Student: The target is a glutaredoxin family protein from Tessaracoccus.

Target sequence: MAPAARVRLLTRSGCHLCEDAERIVQRTCQARGATYALVDVDSDEALKAEFSDHVPVLIIDDVVRSYWFVDEAALANWL

Starting antibody Fv, numbered sequentially along each chain: VH: DVKLVESGGGLVKPGGSLKLSCAASGFTFSKAVMSWVRQTPEKRLEWVAIIFHDGNVKYYSDSVKGRFTISRDNAKNTLYLQMSSLKSEDTAMYYCTRIIVTDDYNLVFDYWGQGTSVTVSS VL: DIQMTQSPASLSASVGETVTITCRASGNIYKFLAWYQQKQGKSPQLLVYNADSLADGVPSRFSGSGSGTQYSLKINSLQPEDFGSYYCQHSYGLPFTFGGGTKLEIK

Predicted structure:
Amino acid sequence: MAPAARVRLLTRSGCHLCEDAERIVQRTCQARGATYALVDVDSDEALKAEFSDHVPVLIIDDVVRSYWFVDEAALANWL
Amino acid sequence: DVKLVESGGGLVKPGGSLKLSCAASGFTFSKAVMSWVRQTPEKRLEWVAIIFHDGNVKYYSDSVKGRFTISRDNAKNTLYLQMSSLKSEDTAMYYCTRIIVTDDYNLVFDYWGQGTSVTVSS
Amino acid sequence: DIQMTQSPASLSASVGETVTITCRASGNIYKFLAWYQQKQGKSPQLLVYNADSLADGVPSRFSGSGSGTQYSLKINSLQPEDFGSYYCQHSYGLPFTFGGGTKLEIK
């Protein structure tokens, strides 16, 4: 059984910022031996209501760390 | 009607400090992403900083990082920019702006205030 | 950082003429491009978003186009109120950067 992911990236289909953020998250998590999960913001009404205008949303250990843009150095430091 | 009114500009010596304010009305300020954009005497536009609705996520241009702090008071519908260690190149008209997400997920400055002038000169 | 190169820097034209202003991005910005109009003594106002969508209240004589790294703003049948400065701006990533501006003057 794999450990639960510390990192969640809330995304939406067709979102270029989300695609760029995922590349950064994937690469940084791989380098640090961390796991992440992608969450479709539109799959849950509560997530959609809270985050729809702010995707991609980076959440680490249940804390929102960024909206729209992911800073690779900052992400590495949080891991 | 969306209205953004900046204040707090003035003349300041290099190394000095100044705090700008922007009073907002006509929209739900506590849900909005806000920003400062400045226009130099040469008429170039430069993005300065972004603060998200909750005040917890902020981005700065490299030219001001470490010297400027963007903040907000959602109870007062007010955006702030604390400027420190001011340099002559910080001389500009400072605009309070709102950022929105378009239907194609583009980010735009849809409303701009009238600006407040900052001059950094000995 | 993505740089925006805007041309021309200045342009003189007569009422009724058609003009085109261009912006080139140093990398693909995927139509994350806006145009702003700034009349003399006023703040910028949003004119075009998504590269080719007109903001509310903008006359149809304005049109934006482009994709990738090449974008244009066209103003058909210039009116007296169209003279001023125009700026493009990308928002694909940080930092947001603006073109150097185009000052459109009456001939």

Tutor: All structures and binding effects here are computed predictions, not measurements.

Student: What happens in the first step, VH F52L with VL L94Y?

Tutor: The modelled interface deteriorates sharply. Originally, VH Phe52 in CDR-H2 rests against target Tyr67 and Trp68, while VL Leu94 in CDR-L3 meets target Phe69. The mutant cannot be placed reliably, so its contacts are unknown. The starting design remains the current lead.

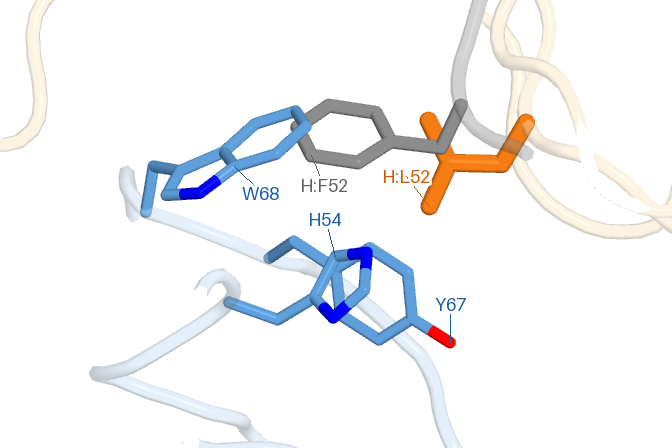
VH F52L near target His54, Tyr67 and Trp68, with the old side chain gray, the new one orange and target residues blue. Each close-up shows one of several predicted models, with close polar atoms joined by dashes; the text follows the consensus of the predictions, so the two can differ.

Student: What about VH A32S, H53F and N106Y with VL G93S?

Tutor: The modelled interface deteriorates. VH Phe53 keeps histidine's contacts with target His54 and Tyr67 and adds Glu50 and Phe51, but VH Tyr59 stops leaning on target Phe69. The other mutated positions make little or no contact.

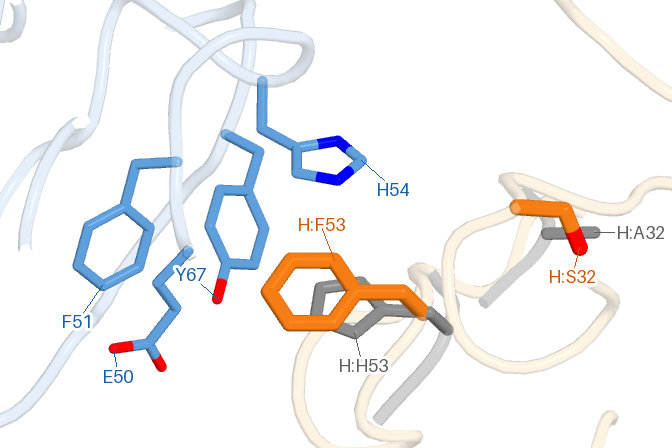
VH H53F and A32S with target Glu50, Phe51, His54 and Tyr67.

Student: And VH H53F with Y105N?

Tutor: Again the modelled interface deteriorates. VH Phe53 keeps histidine's partners, but in CDR-H3, VH Asn105 only grazes target Arg12, which tyrosine lay against. Aromatic rings suit arginine's flat, charged group, so that loss may matter, though neither mutation is isolated.

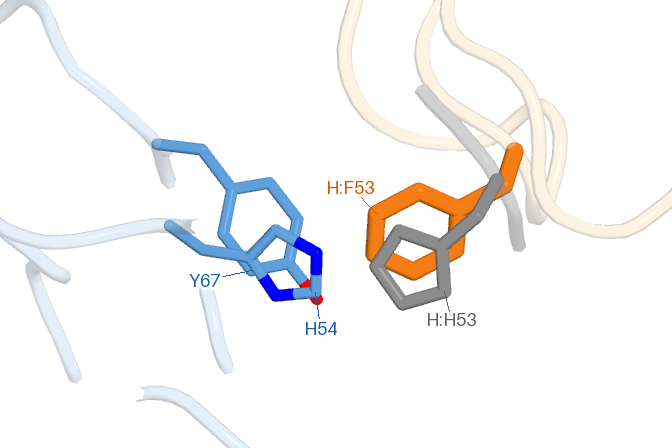
VH H53F beside target His54 and Tyr67.

Student: How do VH F52S, H53F, V57R and L107F fare?

Tutor: The modelled interface deteriorates badly, leaving no dependable placement. In the current lead, these positions cover target His54 and Ser66 through Phe69. Serine and arginine may suit that largely aromatic surface poorly.

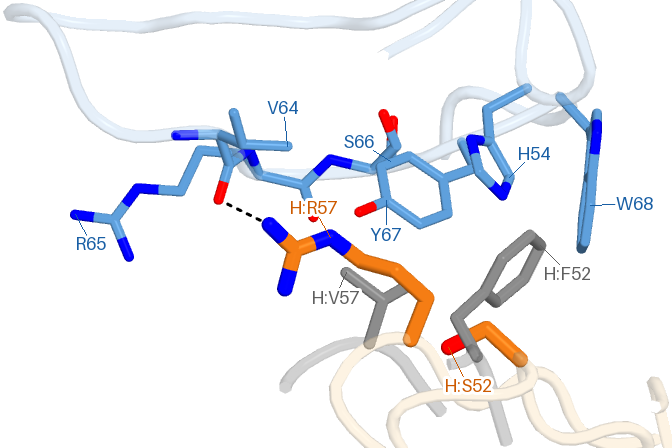
VH V57R and F52S with target His54 and Val64 through Trp68.

Student: Next, VH V33I, D54I and Y105K with VL G93S?

Tutor: The modelled interface deteriorates greatly. VH Ile33 loses valine's contact with target Trp68, and VH Ile54 cannot make aspartate's hydrogen bond to target Tyr67. VH Lys105 also puts a positive charge beside target Arg12, suggesting repulsion.

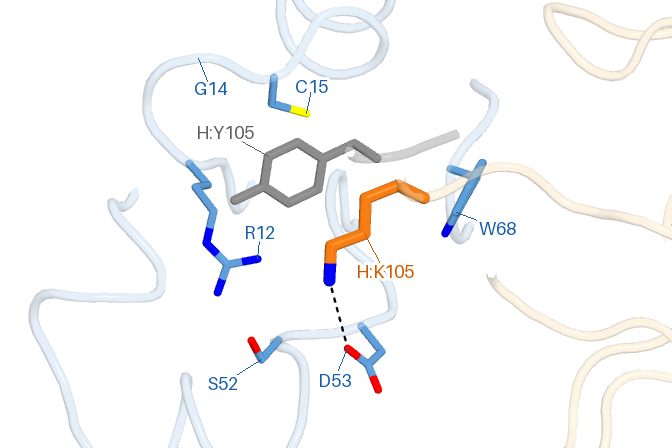
VH Y105K near target Arg12, Ser52 and Asp53.

Student: What does VL G93S do alone?

Tutor: The modelled interface is essentially unchanged, so the mutation is not kept. Either residue only brushes target Phe69. VL Tyr92 loses its packing against target Asp20, at no evident cost.

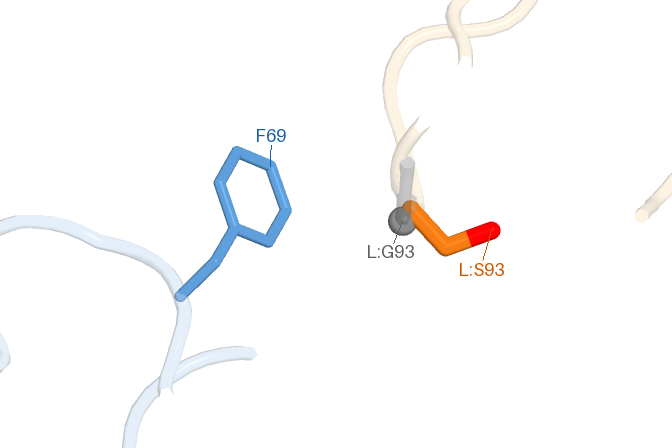
VL G93S beside target Phe69.

Student: And VH F52L, Y59R, V101G and Y105H?

Tutor: The modelled interface deteriorates severely, with no trustworthy arrangement to inspect. In the current lead, VH Tyr59 hydrogen-bonds to the target backbone at Tyr67 and Phe69, and VH Val101 touches target Trp68. With VH Phe52 and Tyr105 also replaced, the cause cannot be singled out.

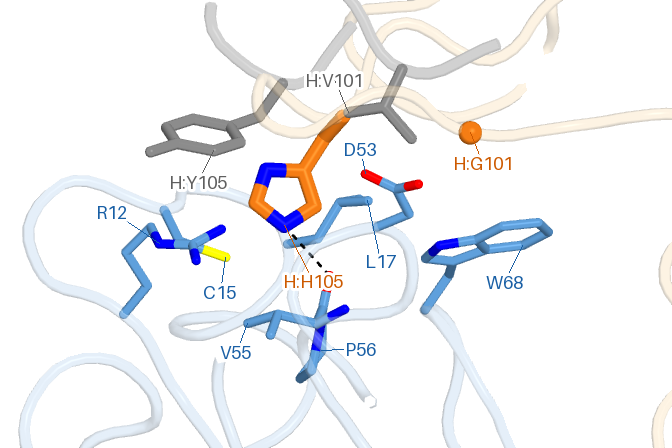
VH Y105H and V101G with target Arg12, Asp53 and Trp68.

Student: What about VH F52W by itself?

Tutor: The modelled interface deteriorates sharply. Tryptophan still meets target Tyr67 and Trp68, but VH Tyr59 loses its hydrogen bond to the target Tyr67 backbone. The larger ring probably disturbs the neighbouring fit, so being aromatic seems insufficient here.

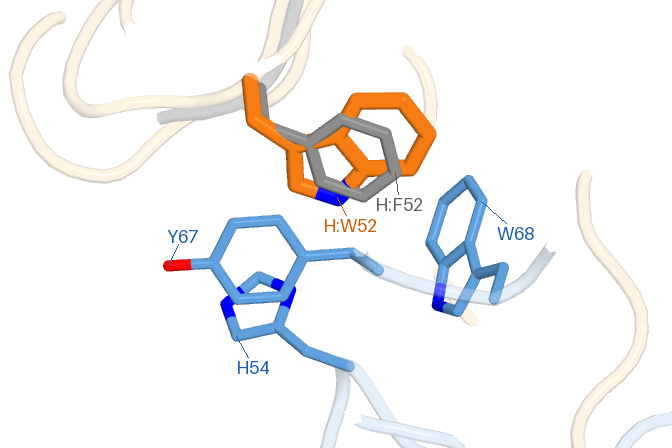
VH F52W with target His54, Tyr67 and Trp68.

Student: How about VH D54I and V101E with VL S91W and L94W?

Tutor: Together they make the modelled interface deteriorate. VH position 54 loses its hydrogen bond to target Tyr67, though VH Asn56 supplies another. Charged VH Glu101 only skims target Trp68, perhaps suiting the ring less than valine. VL Trp91 reaches target Leu17 as VL Phe32 loses it, and VL Trp94 retains target Phe69.

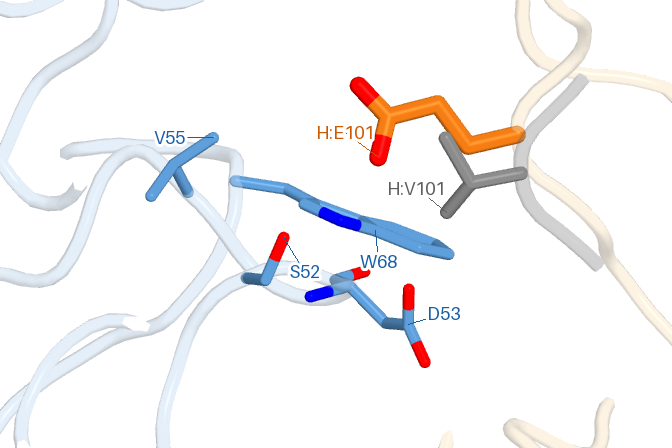
VH V101E near target Asp53, Val55 and Trp68.

Student: And VH I99E and Y105K with VL Y92I and F96H?

Tutor: The modelled interface deteriorates heavily. VH Glu99 and VL His96 largely abandon target Trp68 and Phe69, respectively, plausibly because polar groups cover these rings poorly. VL Ile92 loses tyrosine's contact with target His16 and hydrogen bond to Asp20. VH Lys105 again brings like charge near target Arg12.

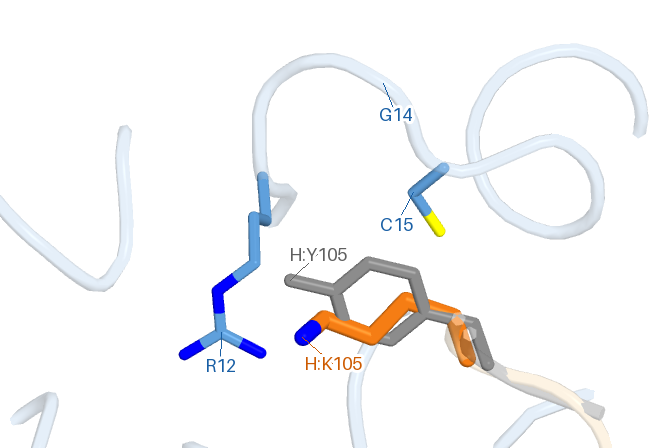
VH Y105K near target Arg12, Gly14 and Cys15.

Student: What does VH V33T do?

Tutor: The modelled interface improves, making this the current lead. In CDR-H1, threonine touches target Trp68 as valine did, while VH Phe52 gains target His54 and VH Val101 gains target Asp53. A similarly sized but more polar side chain may let its neighbours settle against that polar loop.

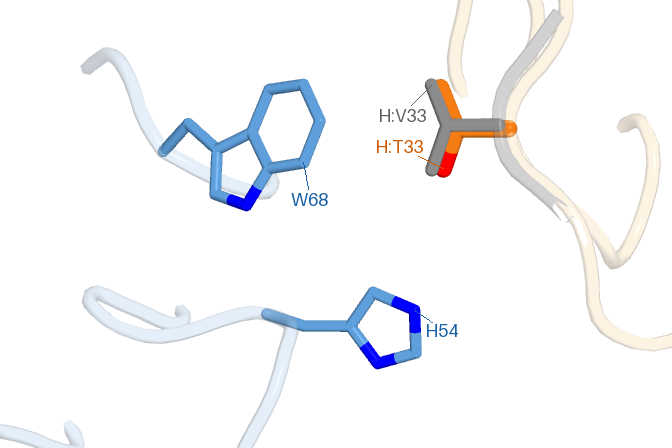
VH V33T beside target His54 and Trp68.

Student: Next, VH F52I, Y59I, I99W and L107V?

Tutor: The modelled interface deteriorates drastically, and the binder's position becomes uncertain. All the replaced residues contacted the target's Tyr67 to Phe69 stretch, so reshaping them together probably spoils that fit.

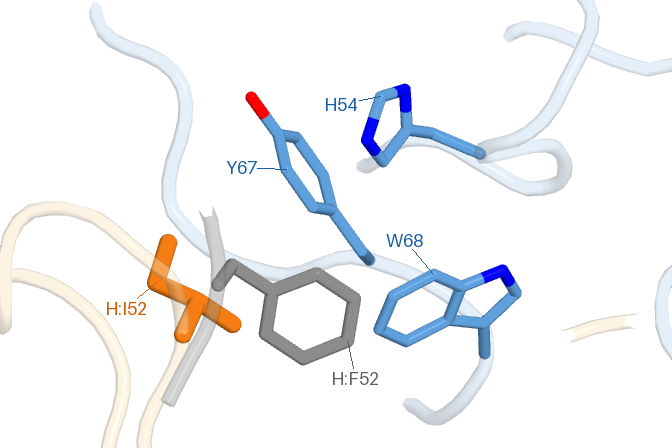
VH F52I with target His54, Tyr67 and Trp68.

Student: How do VH F52W, D54P, V57T and Y105R fare?

Tutor: The modelled interface deteriorates steeply. VH Trp52 loses target His54 and Trp68, and hydrogen bonds from VH positions 53, 54 and 59 to target His54 or Tyr67 disappear. VH Thr57 bonds to the target Arg65 backbone. VH Arg105 gains a hydrogen bond to target Ser52 and a salt bridge to Asp53, but sits near the target's positive Arg12. The new polar contacts apparently cannot compensate.

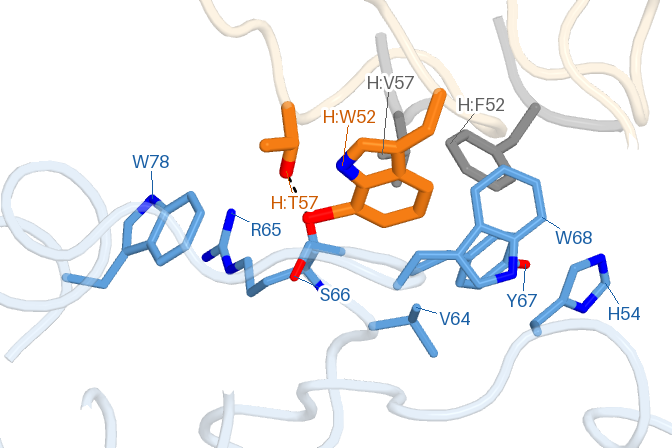
VH F52W and V57T with target His54 and Val64 through Trp68.

Student: What about VH D54N, N56W and L107P with VL S53N?

Tutor: This step improves the modelled interface, and all four join the current lead. VH Asn54 preserves the hydrogen bond to target Tyr67 without aspartate's charge. VH Trp56 bonds to the target Val64 backbone, where asparagine had no stable contact. VH Pro107 keeps target Trp68 but releases Leu17 and Phe69, and VL Asn53 makes no lasting contact. VH His53 also loses its bond to target His54, and VL Phe32 leaves target His16. No single mutation can take the credit.

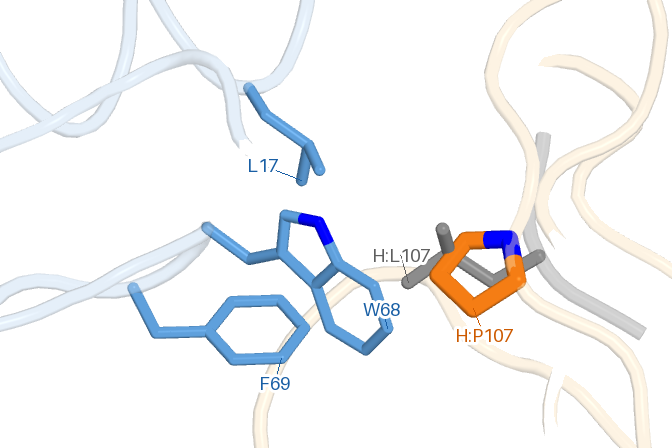
VH L107P near target Leu17, Trp68 and Phe69.

Student: And VH T33H with VL Y30N?

Tutor: The modelled interface deteriorates strongly. VH His33 keeps target Trp68 and adds His54, while VL Asn30 in CDR-L1 still meets target His16. However, VH Trp56 loses its backbone bond and VL Tyr92 its packing against target Asp20. Crowding at VH position 33 is possible, but unproven.

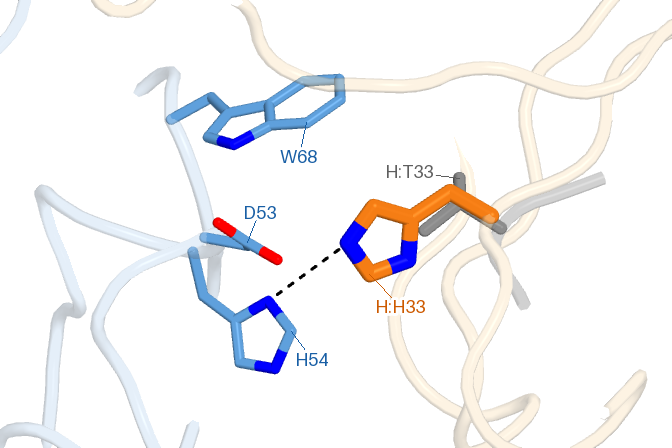
VH T33H with target Asp53, His54 and Trp68.

Student: What does VL G93S do in this background?

Tutor: The modelled interface holds about level, so glycine stays. Serine scarcely reaches target Phe69. VL Phe32 regains target His16, while VL Tyr92 loses packing against target His16 and Asp20.

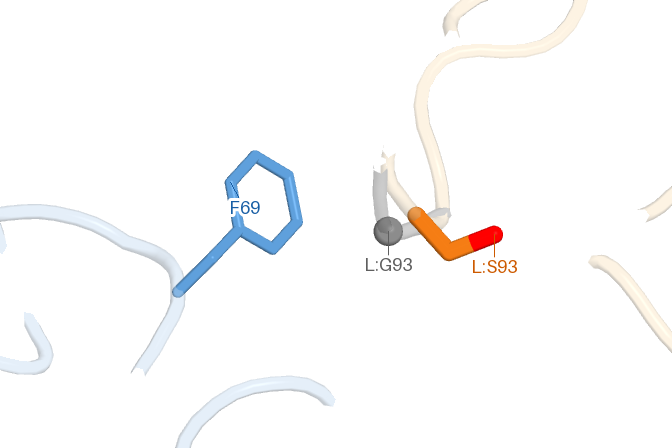
VL G93S near target Phe69.

Student: How about VH V57I with N106I?

Tutor: The modelled interface improves, and both enter the current lead. VH Ile57 extends valine's coverage of target Ser66 and Tyr67 along the strand to Val64 and Arg65. That reach may outweigh losing VH Trp56's backbone bond and VH Tyr59's packing against target Phe69. VH position 106 has no persistent contact before or after, but could help indirectly.

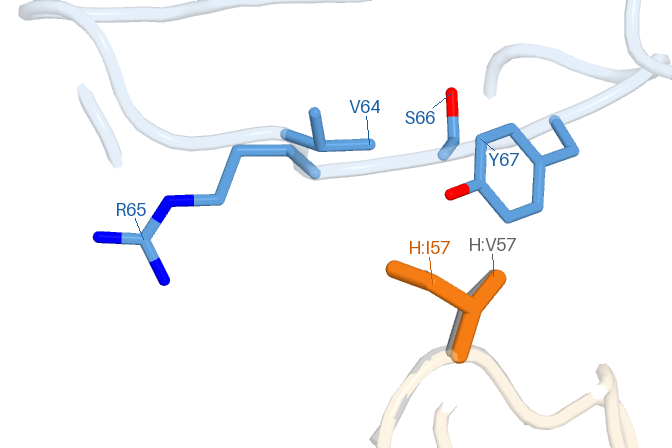
VH V57I beside target Val64, Arg65, Ser66 and Tyr67.

Student: And VL Y30H?

Tutor: The modelled interface stays much the same, and tyrosine is retained. Either ring lies against target His16, suggesting some tolerance there.

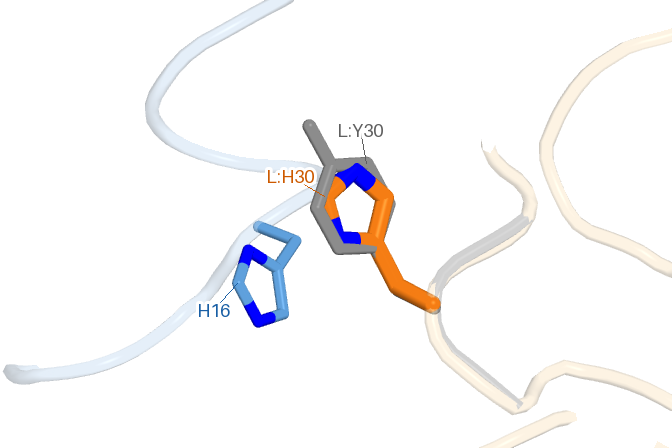
VL Y30H beside target His16.

Student: Which design is best overall?

Tutor: The one carrying VH V33T, D54N, N56W, V57I, N106I and L107P with VL S53N. Its interface is confidently modelled and greatly improved over the start.

Final sequence: VH: DVKLVESGGGLVKPGGSLKLSCAASGFTFSKATMSWVRQTPEKRLEWVAIIFHNGWIKYYSDSVKGRFTISRDNAKNTLYLQMSSLKSEDTAMYYCTRIIVTDDYIPVFDYWGQGTSVTVSS VL: DIQMTQSPASLSASVGETVTITCRASGNIYKFLAWYQQKQGKSPQLLVYNADNLADGVPSRFSGSGSGTQYSLKINSLQPEDFGSYYCQHSYGLPFTFGGGTKLEIK

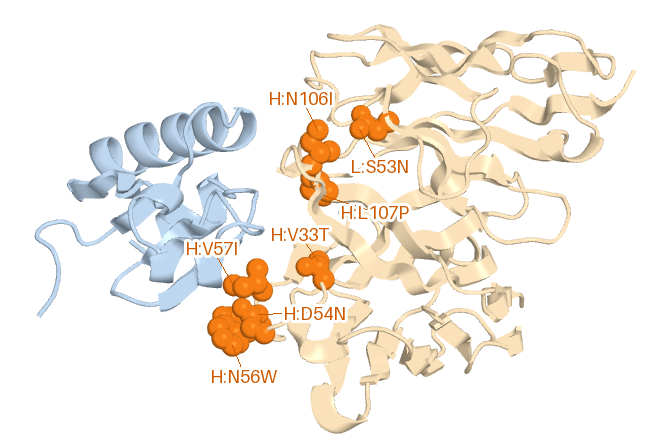
The final complex, with the target pale blue, the binder pale orange and side chains that differ from the start as orange spheres.

Student: What does this target want from a binder?

Tutor: The predictions favor close, mostly nonpolar coverage of target Tyr67, Trp68 and Phe69. VH Phe52 spans the first two, VH Ile99, Val101 and Pro107 meet the tryptophan, and VL Leu94 and Phe96 cover the phenylalanine. Around that core, they favor hydrogen bonds from VH Asn54 and Tyr59, a small threonine at VH position 33, and VH Ile57 along the target strand. Aromatic residues serve the remaining surface, with VH Tyr105 against target Arg12 and VL Tyr30, Phe32 and Tyr92 along the target helix at His16, Leu17 and Asp20.

They disfavor enlarging VH Phe52 to tryptophan. Less certainly, because those mutations come in groups, they disfavor shrinking it, placing positive charge beside target Arg12, putting glutamate against target Trp68, or removing hydrogen-bonding side chains at VH positions 54 and 59.